The starting design was an antibody Fv modelled against a cohesin domain-containing protein from Microbacteriaceae. Its heavy chain faced the target's acidic loops, while its light chain lay mostly along neighbouring strands. Every structure and binding effect described here was inferred by computation, not observed in an experiment.

Target sequence: MYGVPVDIDLSFLLDRRLESVSFGQFQLQLRFDERVRLSIESVYRIDKAGSVLVYDETPAGAADVVALLSMNVTNAYRLSKDAIRIEFGDSRALEAVDDSVQYESFQIWNGDAIIVV

Starting design: VH: QVQLQQSGPGLVKPSQTLSLTCGISGDSIGNRLNVWNWLRQSPSRGLEWLGRTRGLGPEGNDYAVSMKSRITINPDTSRNQFSLQLNSVTPEDTAVYYCARDTIGTRSGAADAFDVWGRGTLVTVSS VL: QSVLTQPPSASGTPGQRVTISCSGSSSNIGLVVVNWYQQVPGKPPKLLIYYTSLRPSGVSDRFSGSKSGTSASLAISGLQSEDEADYYCEAFDNSLDGRVFGGGTKLTVL

Structure prediction before any mutation:
Amino acid sequence: MYGVPVDIDLSFLLDRRLESVSFGQFQLQLRFDERVRLSIESVYRIDKAGSVLVYDETPAGAADVVALLSMNVTNAYRLSKDAIRIEFGDSRALEAVDDSVQYESFQIWNGDAIIVV
Amino acid sequence: QVQLQQSGPGLVKPSQTLSLTCGISGDSIGNRLNVWNWLRQSPSRGLEWLGRTRGLGPEGNDYAVSMKSRITINPDTSRNQFSLQLNSVTPEDTAVYYCARDTIGTRSGAADAFDVWGRGTLVTVSS
Amino acid sequence: QSVLTQPPSASGTPGQRVTISCSGSSSNIGLVVVNWYQQVPGKPPKLLIYYTSLRPSGVSDRFSGSKSGTSASLAISGLQSEDEADYYCEAFDNSLDGRVFGGGTKLTVL
């Protein structure tokens, strides 16, 4: 099966603060808790109050992702067959996008539970 | 600039298979930032999304729940085109059929929307 | 009929502001973004608004979109005769796991 699971439950992200971001050559990691993380290996989008910016190279959006540090998650949900959306304060959001059927695009950890997309 | 060129017969008999082709110019069907769709429009049902392909084989195909039992979309990378097959048609399948691009990129200033459309092909299902 | 509900028609005179509504549910508009398309007779739909309120390049700023709750609205200010067309809303529906459209609104410019 590929794509974002129809029954995905992202409610465990609500009210968590984005504590750190890490950029590797091919991976962006967002840590909300020692055991709660989002790892992005492909396309992500940043919604900046009336503008949607698409990044298909991990370090290209670094300034926009770093701007989310210390913000609390206000909502998180399945946006489409291919994407999840995580909303922060100040009308900002981050979207992780599944753009491949053969390779993982992003993963979400909630303790021992892993969602691989 | 991406353009979509549709072709296929405009008349199909009931119980037969409807077949249409959409050619792509100005982009590759395998571009991972784009998803290639079929839609249709009729007076009785309005606009309907039928299904999509990511252009890399059947694993990337998705179909509307109402169409899954009858529909196949086939990408063809060598011809840079994708096709629609709809089996066992009835007069209720009479519609203008469109192919359309849905993009996750910034090229057109759009995301998760049908930003390029073919001109449409009227298909009449009638004996 | 259509998953999203639009009035079948709307009208205005040149220079007026007209709004077209699109009513959905918690599985679509109440959760996700809304797109709008303009269709001139004899032509395919054209993307007018995406992400609820954003305009693609080349679309006049007389067109604006918004949503509240499970409803979305397209507004056209400074109405012109070339705005006479059919208008469709569209959104992803999580229950159907697919894209859904409104029934369309025929806008007449008097």

Numbering runs sequentially along each chain. Heavy-chain arginines met the target's D82 and D99, and light-chain CDR-L1 and CDR-L3 covered target Y77 through K81. Each round mutated the best design so far, called the template.

## Round 1

Heavy-chain R32->H, E59->I and A111->W were combined with light-chain V32->F. R32 had a salt bridge to target D99 and hydrogen bonds to target S42 and the D56 backbone. E59 grazed target V101, A111 had no stable contact, and light-chain V32 rested against target L79.

The variant's predicted affinity came out far behind the template's. It could not be placed reliably on the target, so its contacts were unknown. Lost charge or added bulk may have hurt, but no single mutation could be blamed.

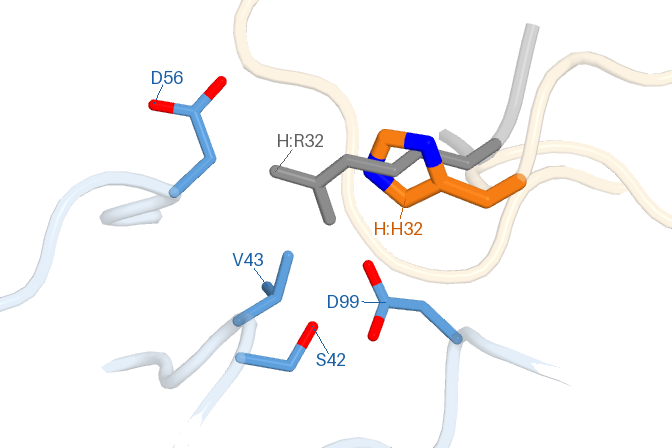
Heavy-chain R32->H, with the old side chain in gray, the new one in orange, and target S42, V43, D56 and D99 in blue. In every panel, a dashed line is a polar contact in that particular model; the discussion ignores those that don't recur across predictions.

## Round 2

Heavy-chain D112->K reversed the charge of a CDR-H3 residue that formed a salt bridge with target R45.

The computed verdict was that binding worsened greatly. No dependable pose emerged. Lysine probably put a repelling positive charge beside the target's arginine.

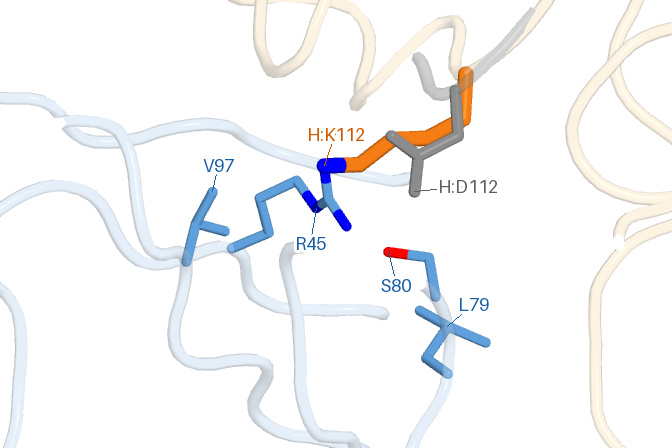
Heavy-chain D112->K, laid onto the template's pose, near target R45, L79, S80 and V97.

## Round 3

Heavy-chain L33->I, R52->A and R54->F came with light-chain N94->L. L33 brushed target V43 and D56. Both arginines paired with target D82, and R54 also hydrogen-bonded to the target backbone at D98 and D99. N94 hydrogen-bonded to target R78.

In the model, binding probably deteriorated, and severely. The variant's position on the target was uncertain. Stripping the positive partners from target D82 was a plausible cause, though not an isolated one.

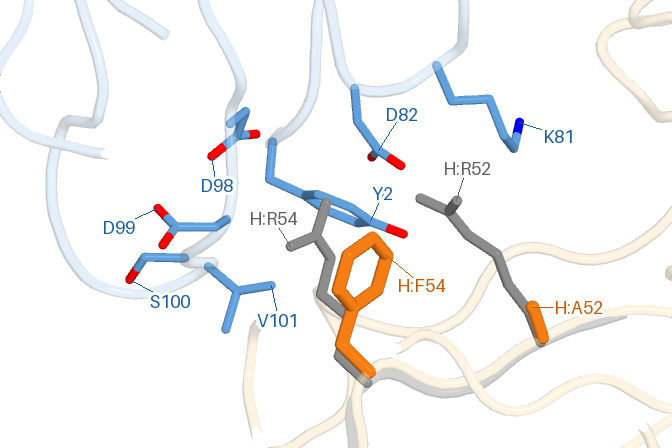
Heavy-chain R54->F and R52->A, laid onto the template's pose, near target K81, D82, D98 and D99.

## Round 4

Heavy-chain L56->V shortened a CDR-H2 residue that had no lasting contact with the target.

Binding held about steady, per the model. Valine settled against target V101, but this small hydrophobic contact apparently added little, and the mutation was not kept.

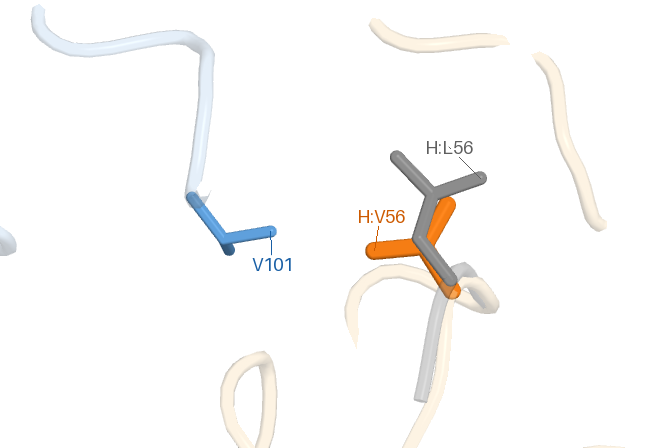
Heavy-chain L56->V beside target V101.

## Round 5

Light-chain L31->F altered a CDR-L1 residue that lay against target Y77 and hydrogen-bonded to it through its own backbone.

The predicted affinity seemed about the same as the template's. Phenylalanine preserved both interactions, while heavy-chain R32 stopped packing against target D99. A backbone hydrogen bond needs no particular side chain, which may explain the tolerance. The template stayed unchanged.

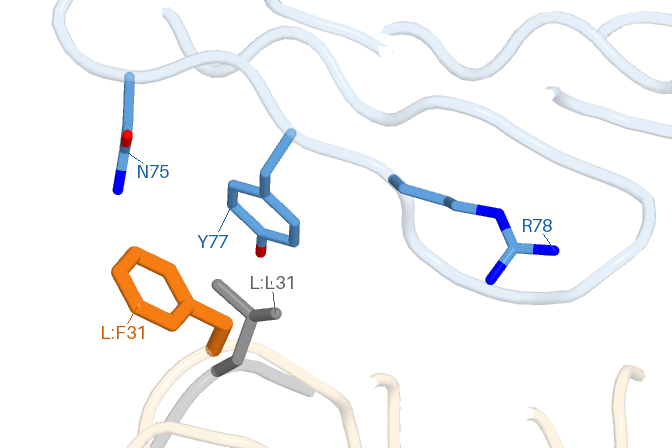
Light-chain L31->F near target N75, Y77 and R78.

## Round 6

Heavy-chain A111->F enlarged the CDR-H3 alanine, which made no consistent target contact.

This variant came out ahead in predicted affinity and became the template. The ring lay across target R45, V52 and V54, probably burying surface that alanine could not reach. Valines and the aliphatic stem of an arginine suit an aromatic partner. Among other shifts, light-chain Y51 traded its hydrogen bond to target R45 for one to target R85.

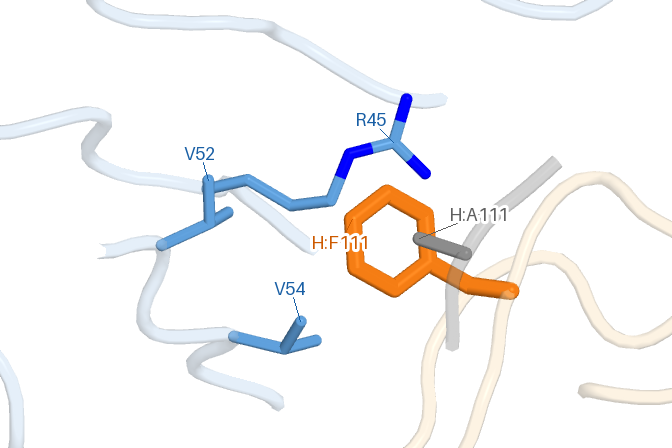
Heavy-chain A111->F with target R45, V52 and V54.

## Round 7

Light-chain F92->Y added a hydroxyl to a CDR-L3 ring that sat against target L79, S80 and K81.

The modelled verdict was weaker binding, so the template stood. Tyrosine hydrogen-bonded to target R78 and the K81 backbone but no longer packed against L79 or K81. Heavy-chain W49 and light-chain D97 also lost interactions with target K81. In this setting, the new polar contacts apparently did not repay those losses.

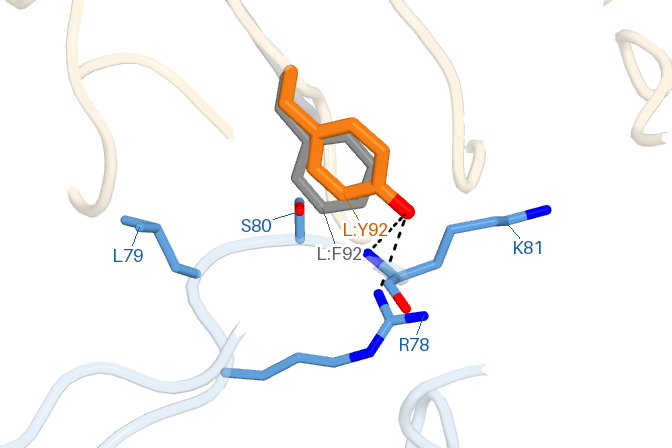
Light-chain F92->Y with target R78, L79, S80 and K81.

## Round 8

Heavy-chain I104->L joined light-chain L31->R, V32->T and F92->Y. I104 had packed against target V97 and D99. On the light chain, L31 met target Y77, V32 met target L79, and F92 met target L79 through K81.

Binding probably improved, according to the prediction, and all four mutations entered the template. L104 packed against target D82 and D99, and its backbone hydrogen-bonded to target R45. Heavy-chain R52 and R54 gained hydrogen bonds to target Y2. Light-chain R31 and T32 made only glancing contact, while Y92 met target S80 and the K81 backbone.

No mutation could take individual credit. F92->Y had been unfavorable alone, so either its companions outweighed it or they changed its surroundings.

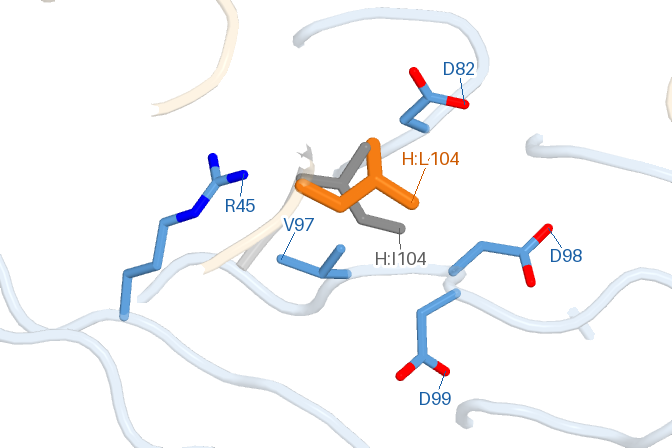
Heavy-chain I104->L with target R45, D82, V97, D98 and D99.

## Round 9

Light-chain V33->P changed a CDR-L1 residue with no regular target contact.

Binding rose, per the model, and the proline was carried forward. It only skimmed target L79, but neighbouring light-chain T32 now packed against that leucine. Proline restricts the backbone, so it may have held the loop in a better-fitting shape.

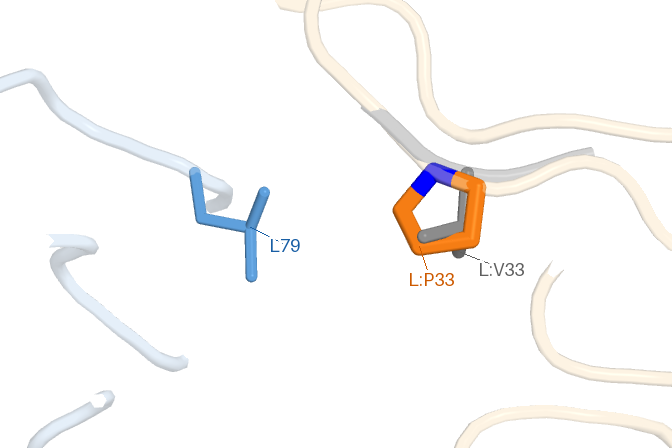
Light-chain V33->P near target L79.

## Round 10

Light-chain T32->L replaced the threonine resting on target L79 with a larger, hydrophobic residue.

The predicted affinity appeared lower than the template's, and threonine stayed. Leucine still packed against target L79, while the hydrogen bond from light-chain N94 to the target backbone moved from L79 to R78. Extra bulk may have nudged the loops, but the contacts did not clearly explain the decline.

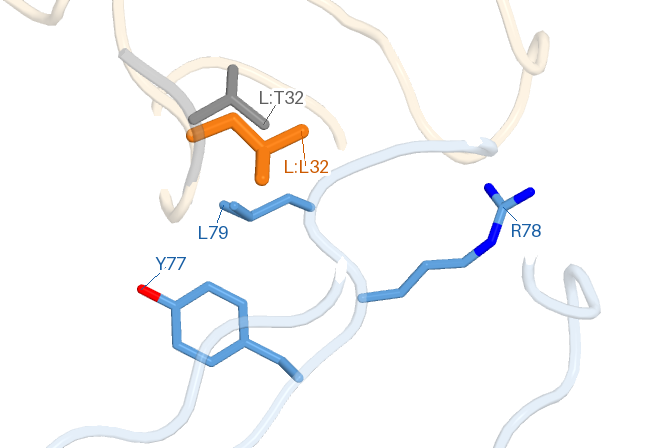
Light-chain T32->L with target Y77, R78 and L79.

## Round 11

Heavy-chain R32->K, G60->F and T106->M accompanied light-chain Y92->L. R32 engaged target S42 and D99, G60 grazed target Y2 and V101, and T106 grazed target V54. Y92 contacted target S80 and the K81 backbone.

In computed affinity, the variant fell far behind the template. K32 kept the salt bridge but lost the hydrogen bond to target S42, and L92 lost the one to target K81. M106 remained marginal. F60 gained contacts with target Y2 and V101, yet heavy-chain R54 let go of target D98 and V101. The lost hydrogen bonds may together have outweighed the new packing.

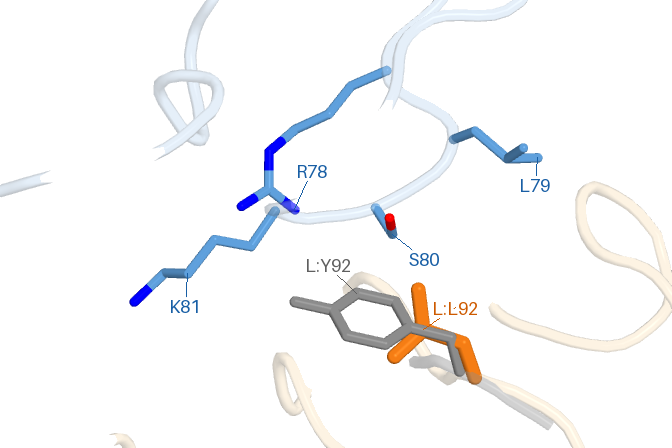
Light-chain Y92->L with target R78, L79, S80 and K81.

## Round 12

Heavy-chain R107->Y removed a CDR-H3 charge that by now formed salt bridges with target D56 and E57.

The predicted verdict was essentially steady binding, and arginine was retained. Tyrosine packed against target D56. Either that compensated, or the salt bridges were worth little, as is common where water competes for the charges.

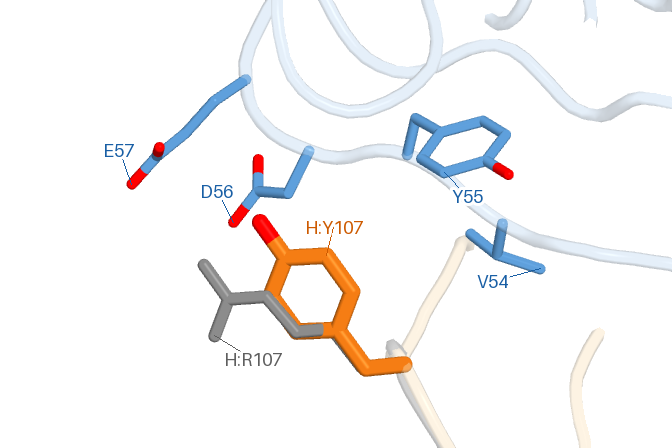
Heavy-chain R107->Y with target V54, Y55, D56 and E57.

## Round 13

Heavy-chain D112->V put a neutral side chain in place of the aspartate paired with target R45.

Modelled binding probably persisted about unchanged, and the template was kept. Valine made only slight contact with target R45, and light-chain Y51 lost hydrogen bonds to target D47 and R85. The salt bridge thus looked dispensable here. That suggested lysine's earlier penalty came from its charge or length, although the templates differed.

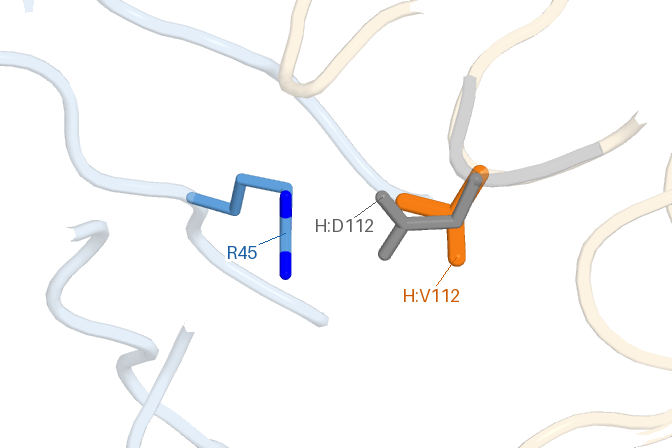
Heavy-chain D112->V beside target R45.

## Round 14

Heavy-chain L33->Y, R107->I and F111->G were made with light-chain R31->L. L33 packed against target D99, R107 paired with target D56 and E57, and F111 covered target R45, V52 and V54. R31 by now engaged target Y77 and the R78 backbone.

Binding dropped sharply, per the model. Y33 shifted to target V43 and D56, I107 only brushed target V54, and light-chain L31 held target Y77 but lost R78. G111 made no stable contact, and heavy-chain D112 came close to the like-charged target D82. Given round 6, losing the ring was a likely contributor, though this round could not separate the causes.

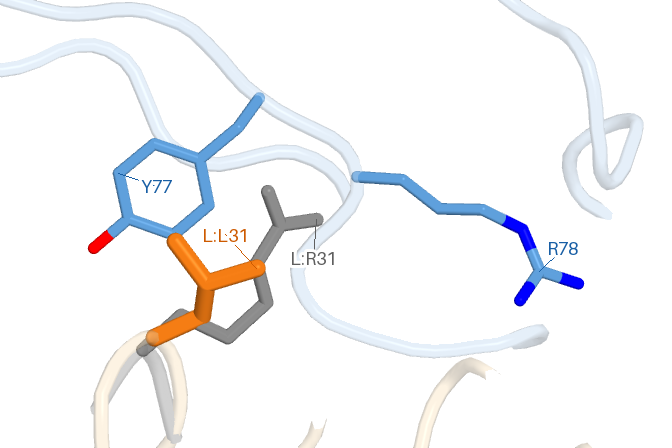
Light-chain R31->L with target Y77 and R78.

## What the predictions favored

The best design was the template from round 9, with a confidently modelled interface and predicted binding far better than the start. It carried heavy-chain I104->L and A111->F, plus light-chain L31->R, V32->T, V33->P and F92->Y.

Final design: VH: QVQLQQSGPGLVKPSQTLSLTCGISGDSIGNRLNVWNWLRQSPSRGLEWLGRTRGLGPEGNDYAVSMKSRITINPDTSRNQFSLQLNSVTPEDTAVYYCARDTLGTRSGAFDAFDVWGRGTLVTVSS VL: QSVLTQPPSASGTPGQRVTISCSGSSSNIGRTPVNWYQQVPGKPPKLLIYYTSLRPSGVSDRFSGSKSGTSASLAISGLQSEDEADYYCEAYDNSLDGRVFGGGTKLTVL

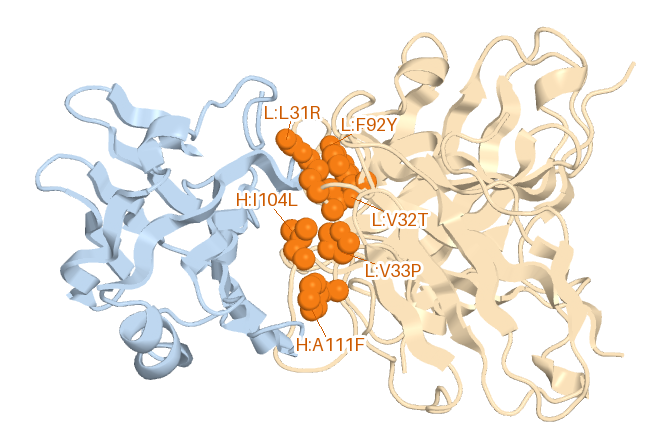
The final complex, with the target in pale blue, the binder in pale orange, and side chains that differ from the start as orange spheres.

The predictions most clearly favored phenylalanine at heavy-chain 111, covering target R45, V52 and V54, and proline at light-chain 33, near target L79. Beside that proline, threonine at light-chain 32 did better than leucine.

The favored design also kept arginines at heavy-chain 32, 52 and 54, facing target D99 and D82, though these were only ever replaced alongside other mutations. Light-chain Y51 supplied hydrogen bonds to target D47, R85 and E95, and light-chain N94 and D97 offered polar partners to target R78. Tyrosine at light-chain 92 was favored only as part of a group.

Heavy-chain 56, 107 and 112 and light-chain 31 each tolerated a substitution. The predictions argued against a positive charge at heavy-chain 112 facing target R45 and, less directly, against removing the ring at heavy-chain 111 or the arginines at the target's acidic loops.